Engineer: The target is a DUF2190 family protein from Alphaproteobacteria, or possibly one domain of it.

Target sequence: MKTYVQPGERITVTAAAAASAGDGVLIGNLFGVAFGDAEIGDSLTLATTGVYTMPKVSTDAFTVGAVAFWDDSNGVVTTDDDTGSNARIGLAVTAAGNPSASVNVRLDG

The starting design is a 64-residue helical minibinder: SSLYIKAARLLALLQAIALEGSPEVRERVARIAEIVENNMDNEEILEKLYKEAKEIIREDFEPQ

Predicted structure:
Amino acid sequence: MKTYVQPGERITVTAAAAASAGDGVLIGNLFGVAFGDAEIGDSLTLATTGVYTMPKVSTDAFTVGAVAFWDDSNGVVTTDDDTGSNARIGLAVTAAGNPSASVNVRLDG
Amino acid sequence: SSLYIKAARLLALLQAIALEGSPEVRERVARIAEIVENNMDNEEILEKLYKEAKEIIREDFEPQ
């Protein structure tokens, strides 16, 4: 059995919820940016690597290298792990102060 | 506001396209991203550019 399956930069999954192109999508611990629109049950391709401008909790302040967590209920990046409930998705690569709308995140992949 | 969430979503989509795009696609996406950044408060322009980004995906990344 071969161990290599495919490059990991884009992963096609079954959508667990409706998604619009450009959304952050979390399925279990897999996180990516939706490459198209999908309804629940559709095939959905996620971009899982790279640096992305992501919406954030406006009052959270990030420094370069801070861990970025995903608040899936609100569809935003936060500094708050919410006692393990918010999945880690990557690291901030720019500073983003309080208040500000977005932060650039390098996804863990 | 909801407009900057829309703009962030569009920028994320453009960045995803750029990772996989040809040099020509990356240049087109870069021009779109610049227009987004200069029009963060203009919903009509953002909607138009979002549709354009989805067309790039259809034209260059999906079978016809």

Where does it sit?

Analyst: Binder helices 1 and 3 lie against the target's strands and loops, around A21 to D23, F35 and Y52 to P55. Both the structures and the binding outcomes here are computed, not measured.

Engineer: Could R to E at position 9, A to L at 16 and E to P at 20 cost the binder some grip?

Analyst: Yes, the predicted grip loosens sharply, and no reliable pose emerges. Binder R9 originally forms a salt bridge with target D23, A16 rests on target F35, and E20 on target R10. Charge repulsion, crowding or a proline-disrupted helix could each contribute. The start remains the working design.

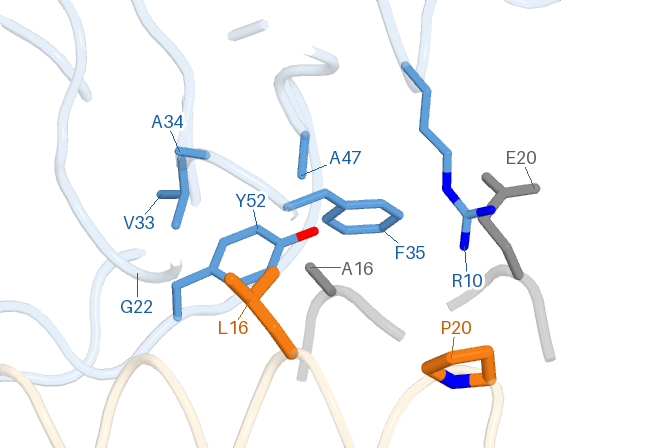
A to L at 16 and E to P at 20 near target R10 and F35, with old side chains gray, new ones orange and target residues blue. Each close-up shows one of several predicted models, with close polar atoms joined by dashes; the description keeps to bonds found in a majority of the models.

Engineer: Any binding benefit from E to F at position 20 alone?

Analyst: Yes, a predicted benefit. The glutamate packs only against target R10, whereas the ring also reaches target E9, F35 and A47. It probably covers more nonpolar surface, including the stems of those charged side chains. This becomes the working design.

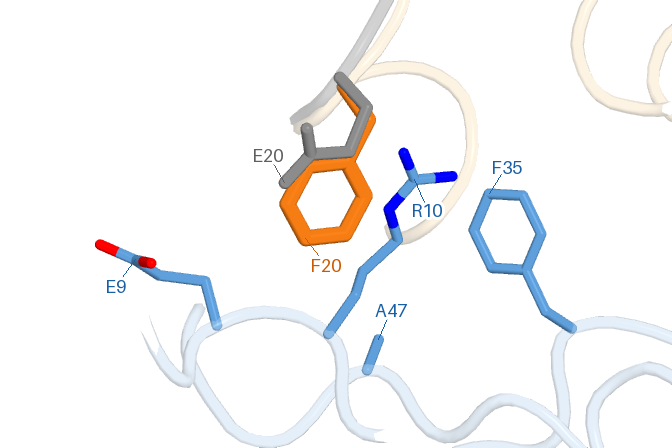
E to F at 20, with target E9, R10, F35 and A47.

Engineer: I'm tempted to drop R to T at position 9 from the panel. Would I miss a better binder?

Analyst: No, drop it; predicted binding declines. Threonine still touches target G22 but loses A21 and the salt bridge to D23, which a short, neutral side chain cannot make. Binder Q15 also loses its hydrogen bond to the side chain of target T53.

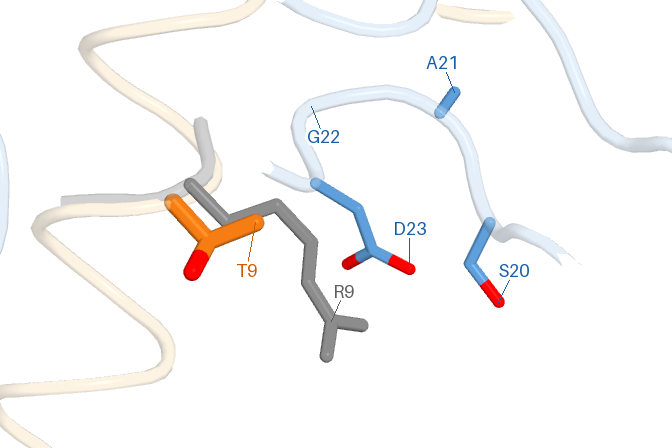
R to T at 9, with target A21, G22 and D23.

Engineer: What happens with R to K at position 9, L to F at 19 and F to Y at 61?

Analyst: Predicted binding is roughly unchanged, so the working design stays. Lysine keeps the bridge to target D23, suggesting either positive side chain can serve. Binder F19 meets target G50, where leucine only grazes T49 and Y52, and binder Y61 adds target R10 to F35. Lost contacts, from binder position 9 to target A21 and binder L13 to target F35, may offset those additions.

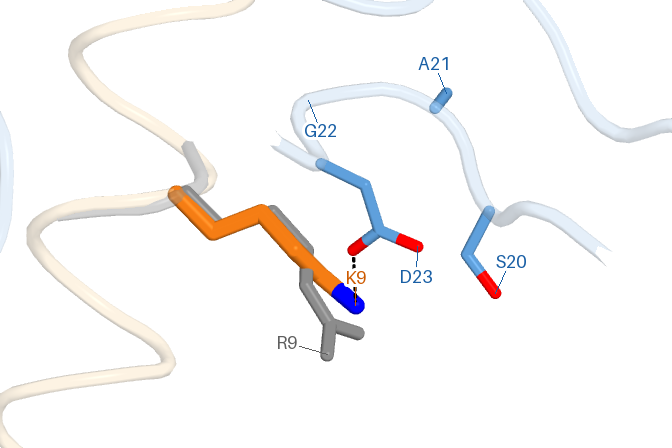
R to K at 9, with target G22 and D23.

Engineer: Does Y to F at position 4, with L to F at 11 and F to I at 61, make a gain-of-binding variant?

Analyst: No, it is predicted to lose binding. Binder F4 adds target P55 to A101, and I61 still meets target F35. But F11 hardly reaches target T53, which leucine packs against, and binder A12 leaves target Y52. Poorer packing along that strand may be responsible, though no edit is isolated.

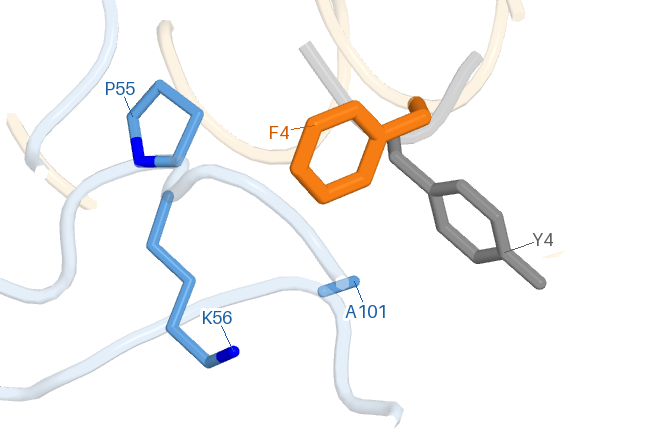
Y to F at 4, with target P55, K56 and A101.

Engineer: Say what A to W at position 12, Q to M at 15 and K to R at 54 do to the interaction.

Analyst: They loosen it greatly in the prediction, leaving no trustworthy pose. Binder A12 sits against target Y52, probably with little room for tryptophan. Methionine cannot reproduce binder Q15's hydrogen bonds to the backbone and side chain of target T53. Arginine at least retains the charge that binder K54 offers target D37.

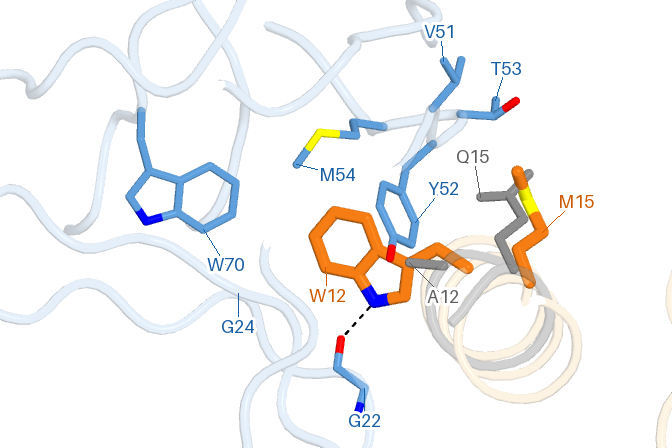
A to W at 12 and Q to M at 15, with target G22, Y52 and T53.

Engineer: Could L to F at position 13 weaken the grip?

Analyst: Yes, the modelled grip is far weaker. The ring touches target A21, G22 and F35, just as leucine does, but binder K54 loses target A21. The extra bulk may disturb the neighbouring packing, though the contacts hardly explain so large a drop.

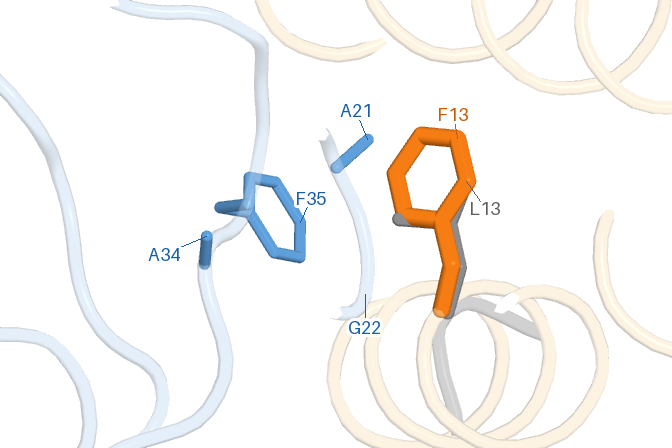
L to F at 13, with target A21, G22 and F35.

Engineer: Is there any benefit from R to M at position 9?

Analyst: None; it's a large predicted liability. Methionine keeps target G22 but loses A21 and the D23 salt bridge, while binder L13 slips off target G22. Length without charge seems insufficient here.

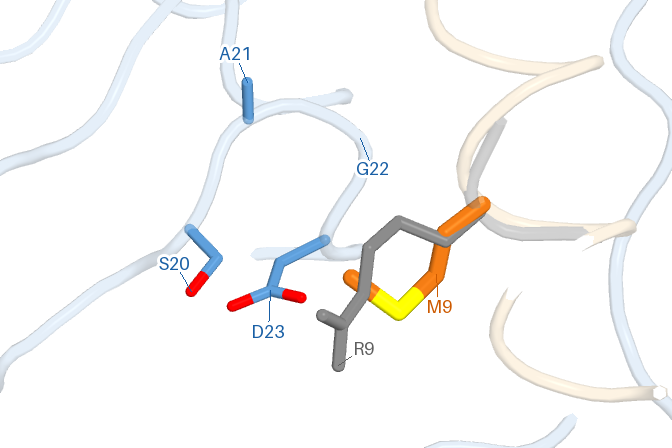
R to M at 9, with target A21, G22 and D23.

Engineer: Would skipping A to P at position 8, L to V at 11 and Y to F at 50 mean missing a better binder?

Analyst: No, predicted binding falls steeply, with no dependable pose. Proline could distort the helix where binder A8 meets target P55, and valine may fall short of target T53. Phenylalanine lacks the hydroxyl that lets binder Y50 hydrogen-bond to the backbone of target A21. These effects can't be separated.

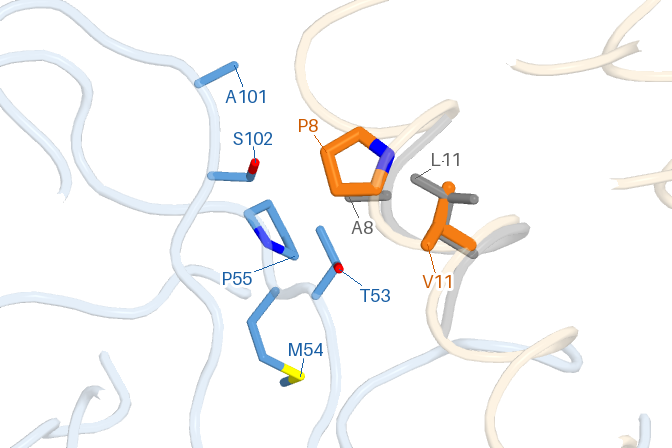
A to P at 8 and L to V at 11, with target T53, M54 and P55.

Engineer: What happens if we go with M to R at position 40?

Analyst: Predicted binding improves, and this variant becomes the working design. Neither side chain at this binder loop position holds a steady contact with the target, so the interface doesn't explain the gain.

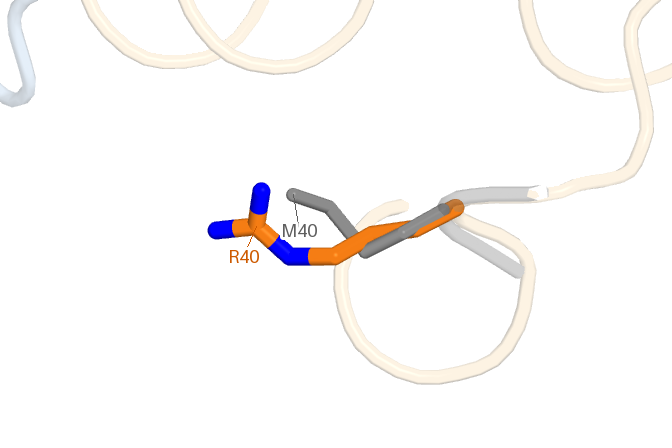
M to R at 40, with no target residue close enough to draw.

Engineer: Should A to Y at position 8, A to Y at 12 and F to Y at 20 count as a gain of binding?

Analyst: No, the predicted loss is large, and the pose becomes uncertain. The binder's alanines lie against target P55 and Y52, where tyrosines might hold the helix away. The edit at 20 only adds a hydroxyl to the ring beside target E9, R10 and F35.

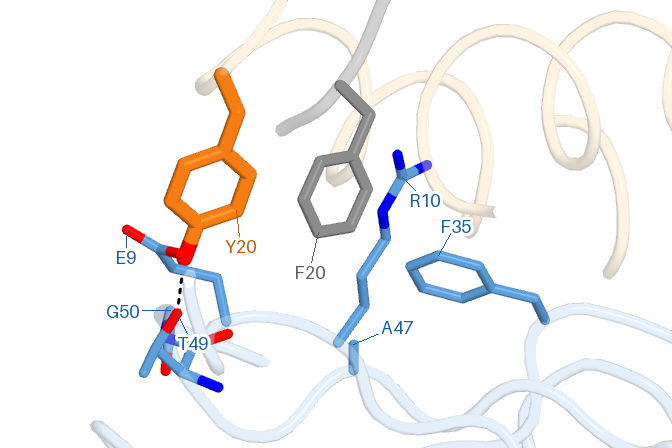
F to Y at 20, with target E9, R10, F35 and A47.

Engineer: Tell me what E to D at position 47 does to the interaction.

Analyst: Nothing notable; the modelled interaction holds. This helix 3 position keeps its charge and has no lasting target contact either way. The edit isn't carried forward.

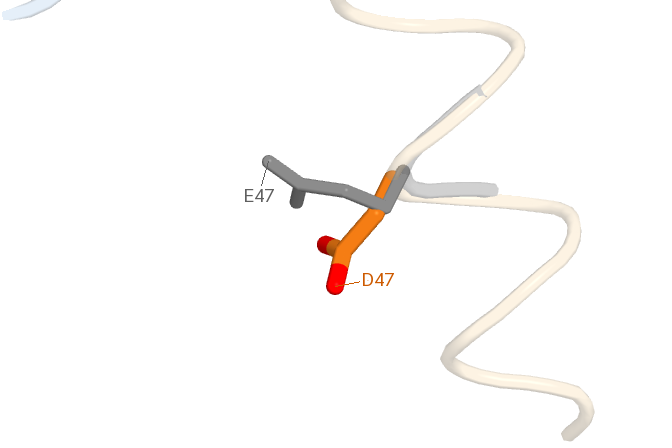
E to D at 47, with no target residue near enough to show.

Engineer: Could reverting F to E at position 20 cost some grip?

Analyst: Yes, the predicted grip loosens. Glutamate forms a salt bridge with target R10, and binder Y4 gains target P55. However, the glutamate gives up target F35 and A47's side of the patch and sits near the like charge of target E9. Nonpolar packing appears to be worth more here than the bridge.

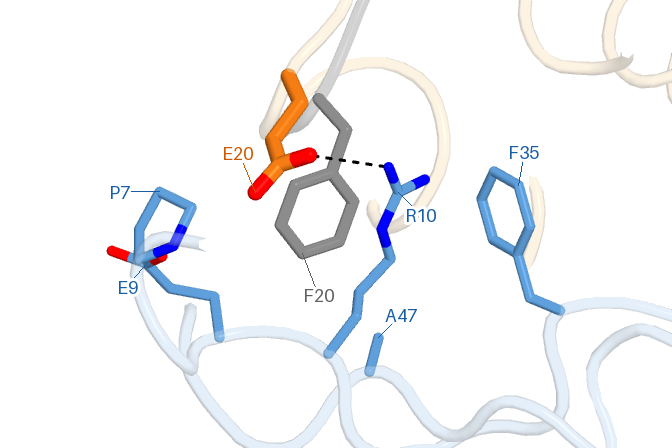
F to E at 20, with target E9, R10 and F35.

Engineer: Any benefit from F to Y at position 20 by itself?

Analyst: No predicted benefit, no harm, so phenylalanine stays. Tyrosine keeps the packing against target E9, R10 and F35 and adds a hydrogen bond to E9's backbone. That tolerance points to position 8, 12 or both as the trouble in the triple-tyrosine variant.

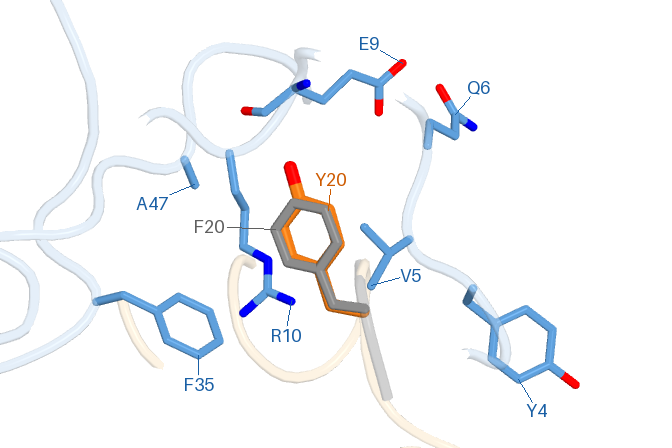
F to Y at 20, with target E9, R10 and F35.

Engineer: If I drop A to H at position 8, L to Y at 11 and K to R at 54, do I miss a better binder?

Analyst: No, predicted binding declines severely. Binder H8 keeps target P55, and R54 keeps target A21 and the D37 bridge, but Y11 loses target T53. Binder A12 trades target Y52 for G22 and V33, R9 leaves target A21, and Q15 loses its bond to target T53's backbone. The larger side chains may be displacing helix 1.

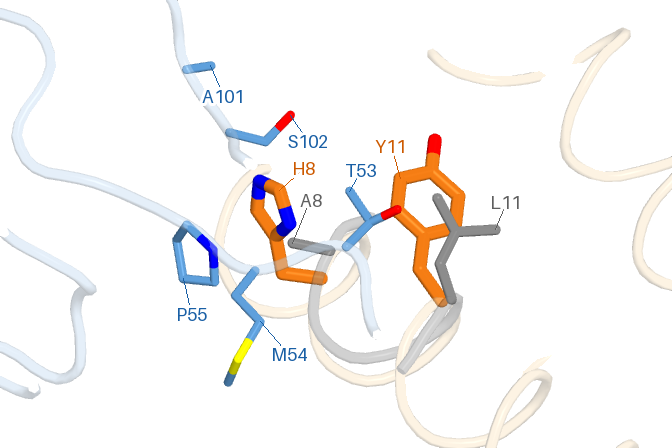
A to H at 8 and L to Y at 11, with target T53, M54 and P55.

Engineer: What happens with F to L at position 20?

Analyst: Very little; predicted binding is about the same. Leucine also packs against target E9, R10 and F35, and reaches A47, while binder A12 picks up target V33. An aromatic ring seems optional, but the working design keeps it.

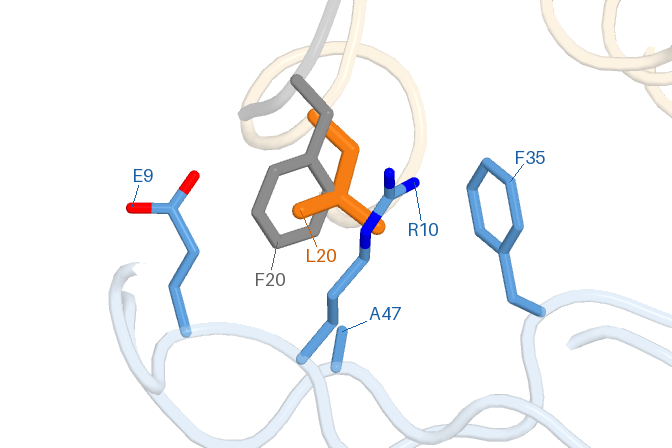
F to L at 20, with target E9, R10, F35 and A47.

Engineer: Does L to A at position 10, with A to S at 12 and I to V at 57, make a gain-of-binding variant?

Analyst: Yes, it gains predicted binding and becomes the working design. Binder S12 keeps target Y52, adds G22 and hydrogen-bonds to T53's backbone. Binder V57 still meets target F35, and position 10 stays off the interface. Binder A8 gains target M54, while R9 loses target A21 and L13 loses target G22. A small hydroxyl reaching the strand is a plausible cause, but the credit belongs to the set.

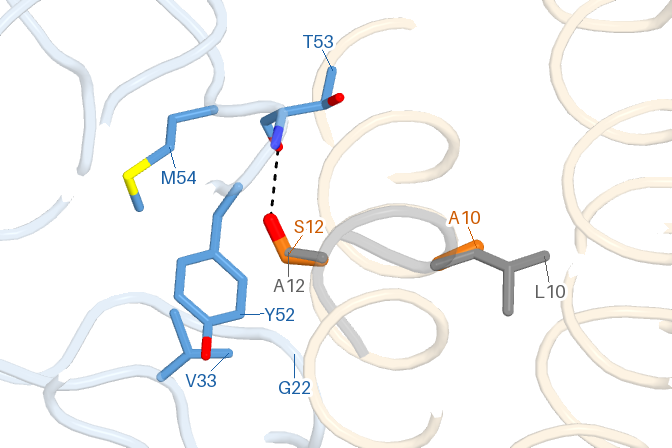
A to S at 12 and L to A at 10, with target G22, Y52 and T53.

Engineer: Say what I to V at position 5, I to L at 35 and P to D at 63 do.

Analyst: They loosen the predicted interaction greatly. None of these binder positions steadily touches the target before or after, so the contacts offer no explanation.

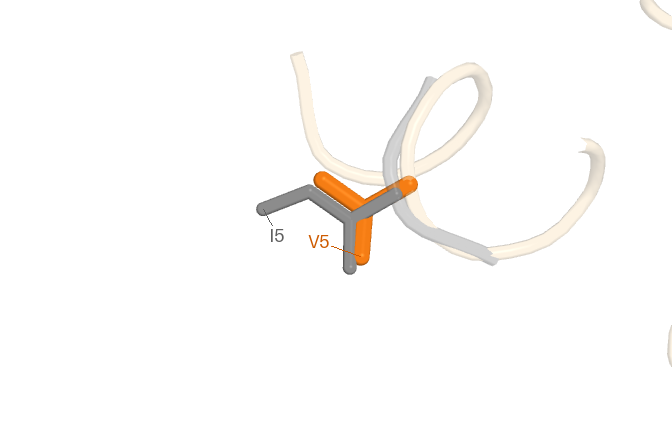
I to V at 5, with no target residue close enough to draw.

Engineer: Could R to S at position 9 cost the binder some grip?

Analyst: Yes, a great deal in the prediction, and no convincing pose remains. Arginine packs against target S20 and G22 and pairs with D23. Serine has neither the reach nor the charge, which fits the losses with threonine and methionine.

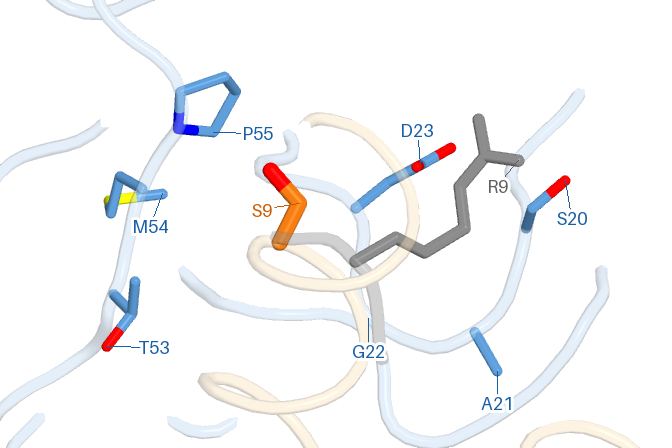
R to S at 9, laid onto the working design's pose, with target S20, G22 and D23.

Engineer: Which design comes out best overall?

Analyst: The one carrying L to A at position 10, A to S at 12, E to F at 20, M to R at 40 and I to V at 57. It is predicted to bind far better than the start, with a confidently modelled interface.

Its sequence: SSLYIKAARALSLLQAIALFGSPEVRERVARIAEIVENNRDNEEILEKLYKEAKEIVREDFEPQ

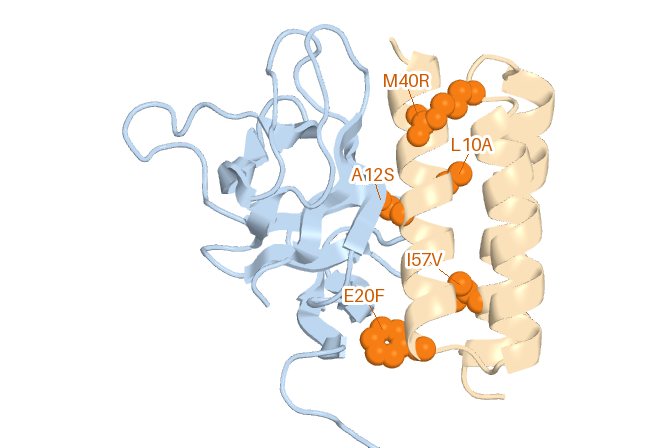
The whole final complex, with the target pale blue, the binder pale orange and side chains that differ from the start as orange spheres.

Engineer: So what does this target want from a binder?

Analyst: The predictions favor a long, positive side chain at binder position 9, facing target D23, and a sizeable hydrophobic one at 20, where F, Y and L perform alike against target E9, R10 and F35. They favor leucine over phenylalanine at 13, beside target A21 and F35.

Along target Y52 to P55, the best design has small binder residues at 8 and 12, leucine at 11, and S12 and Q15 hydrogen-bonding to target T53. Binder A16, V57 and F61 surround target F35, Y50 bonds to target A21's backbone, and K54 pairs with target D37. These preferences are less certain, since the positions change only in groups.

The predictions argue against removing the charge at 9, putting glutamate at 20 and, more tentatively, placing bulky rings at 8, 11 or 12 or prolines in helix 1. Even edits away from the interface can shift predicted binding either way.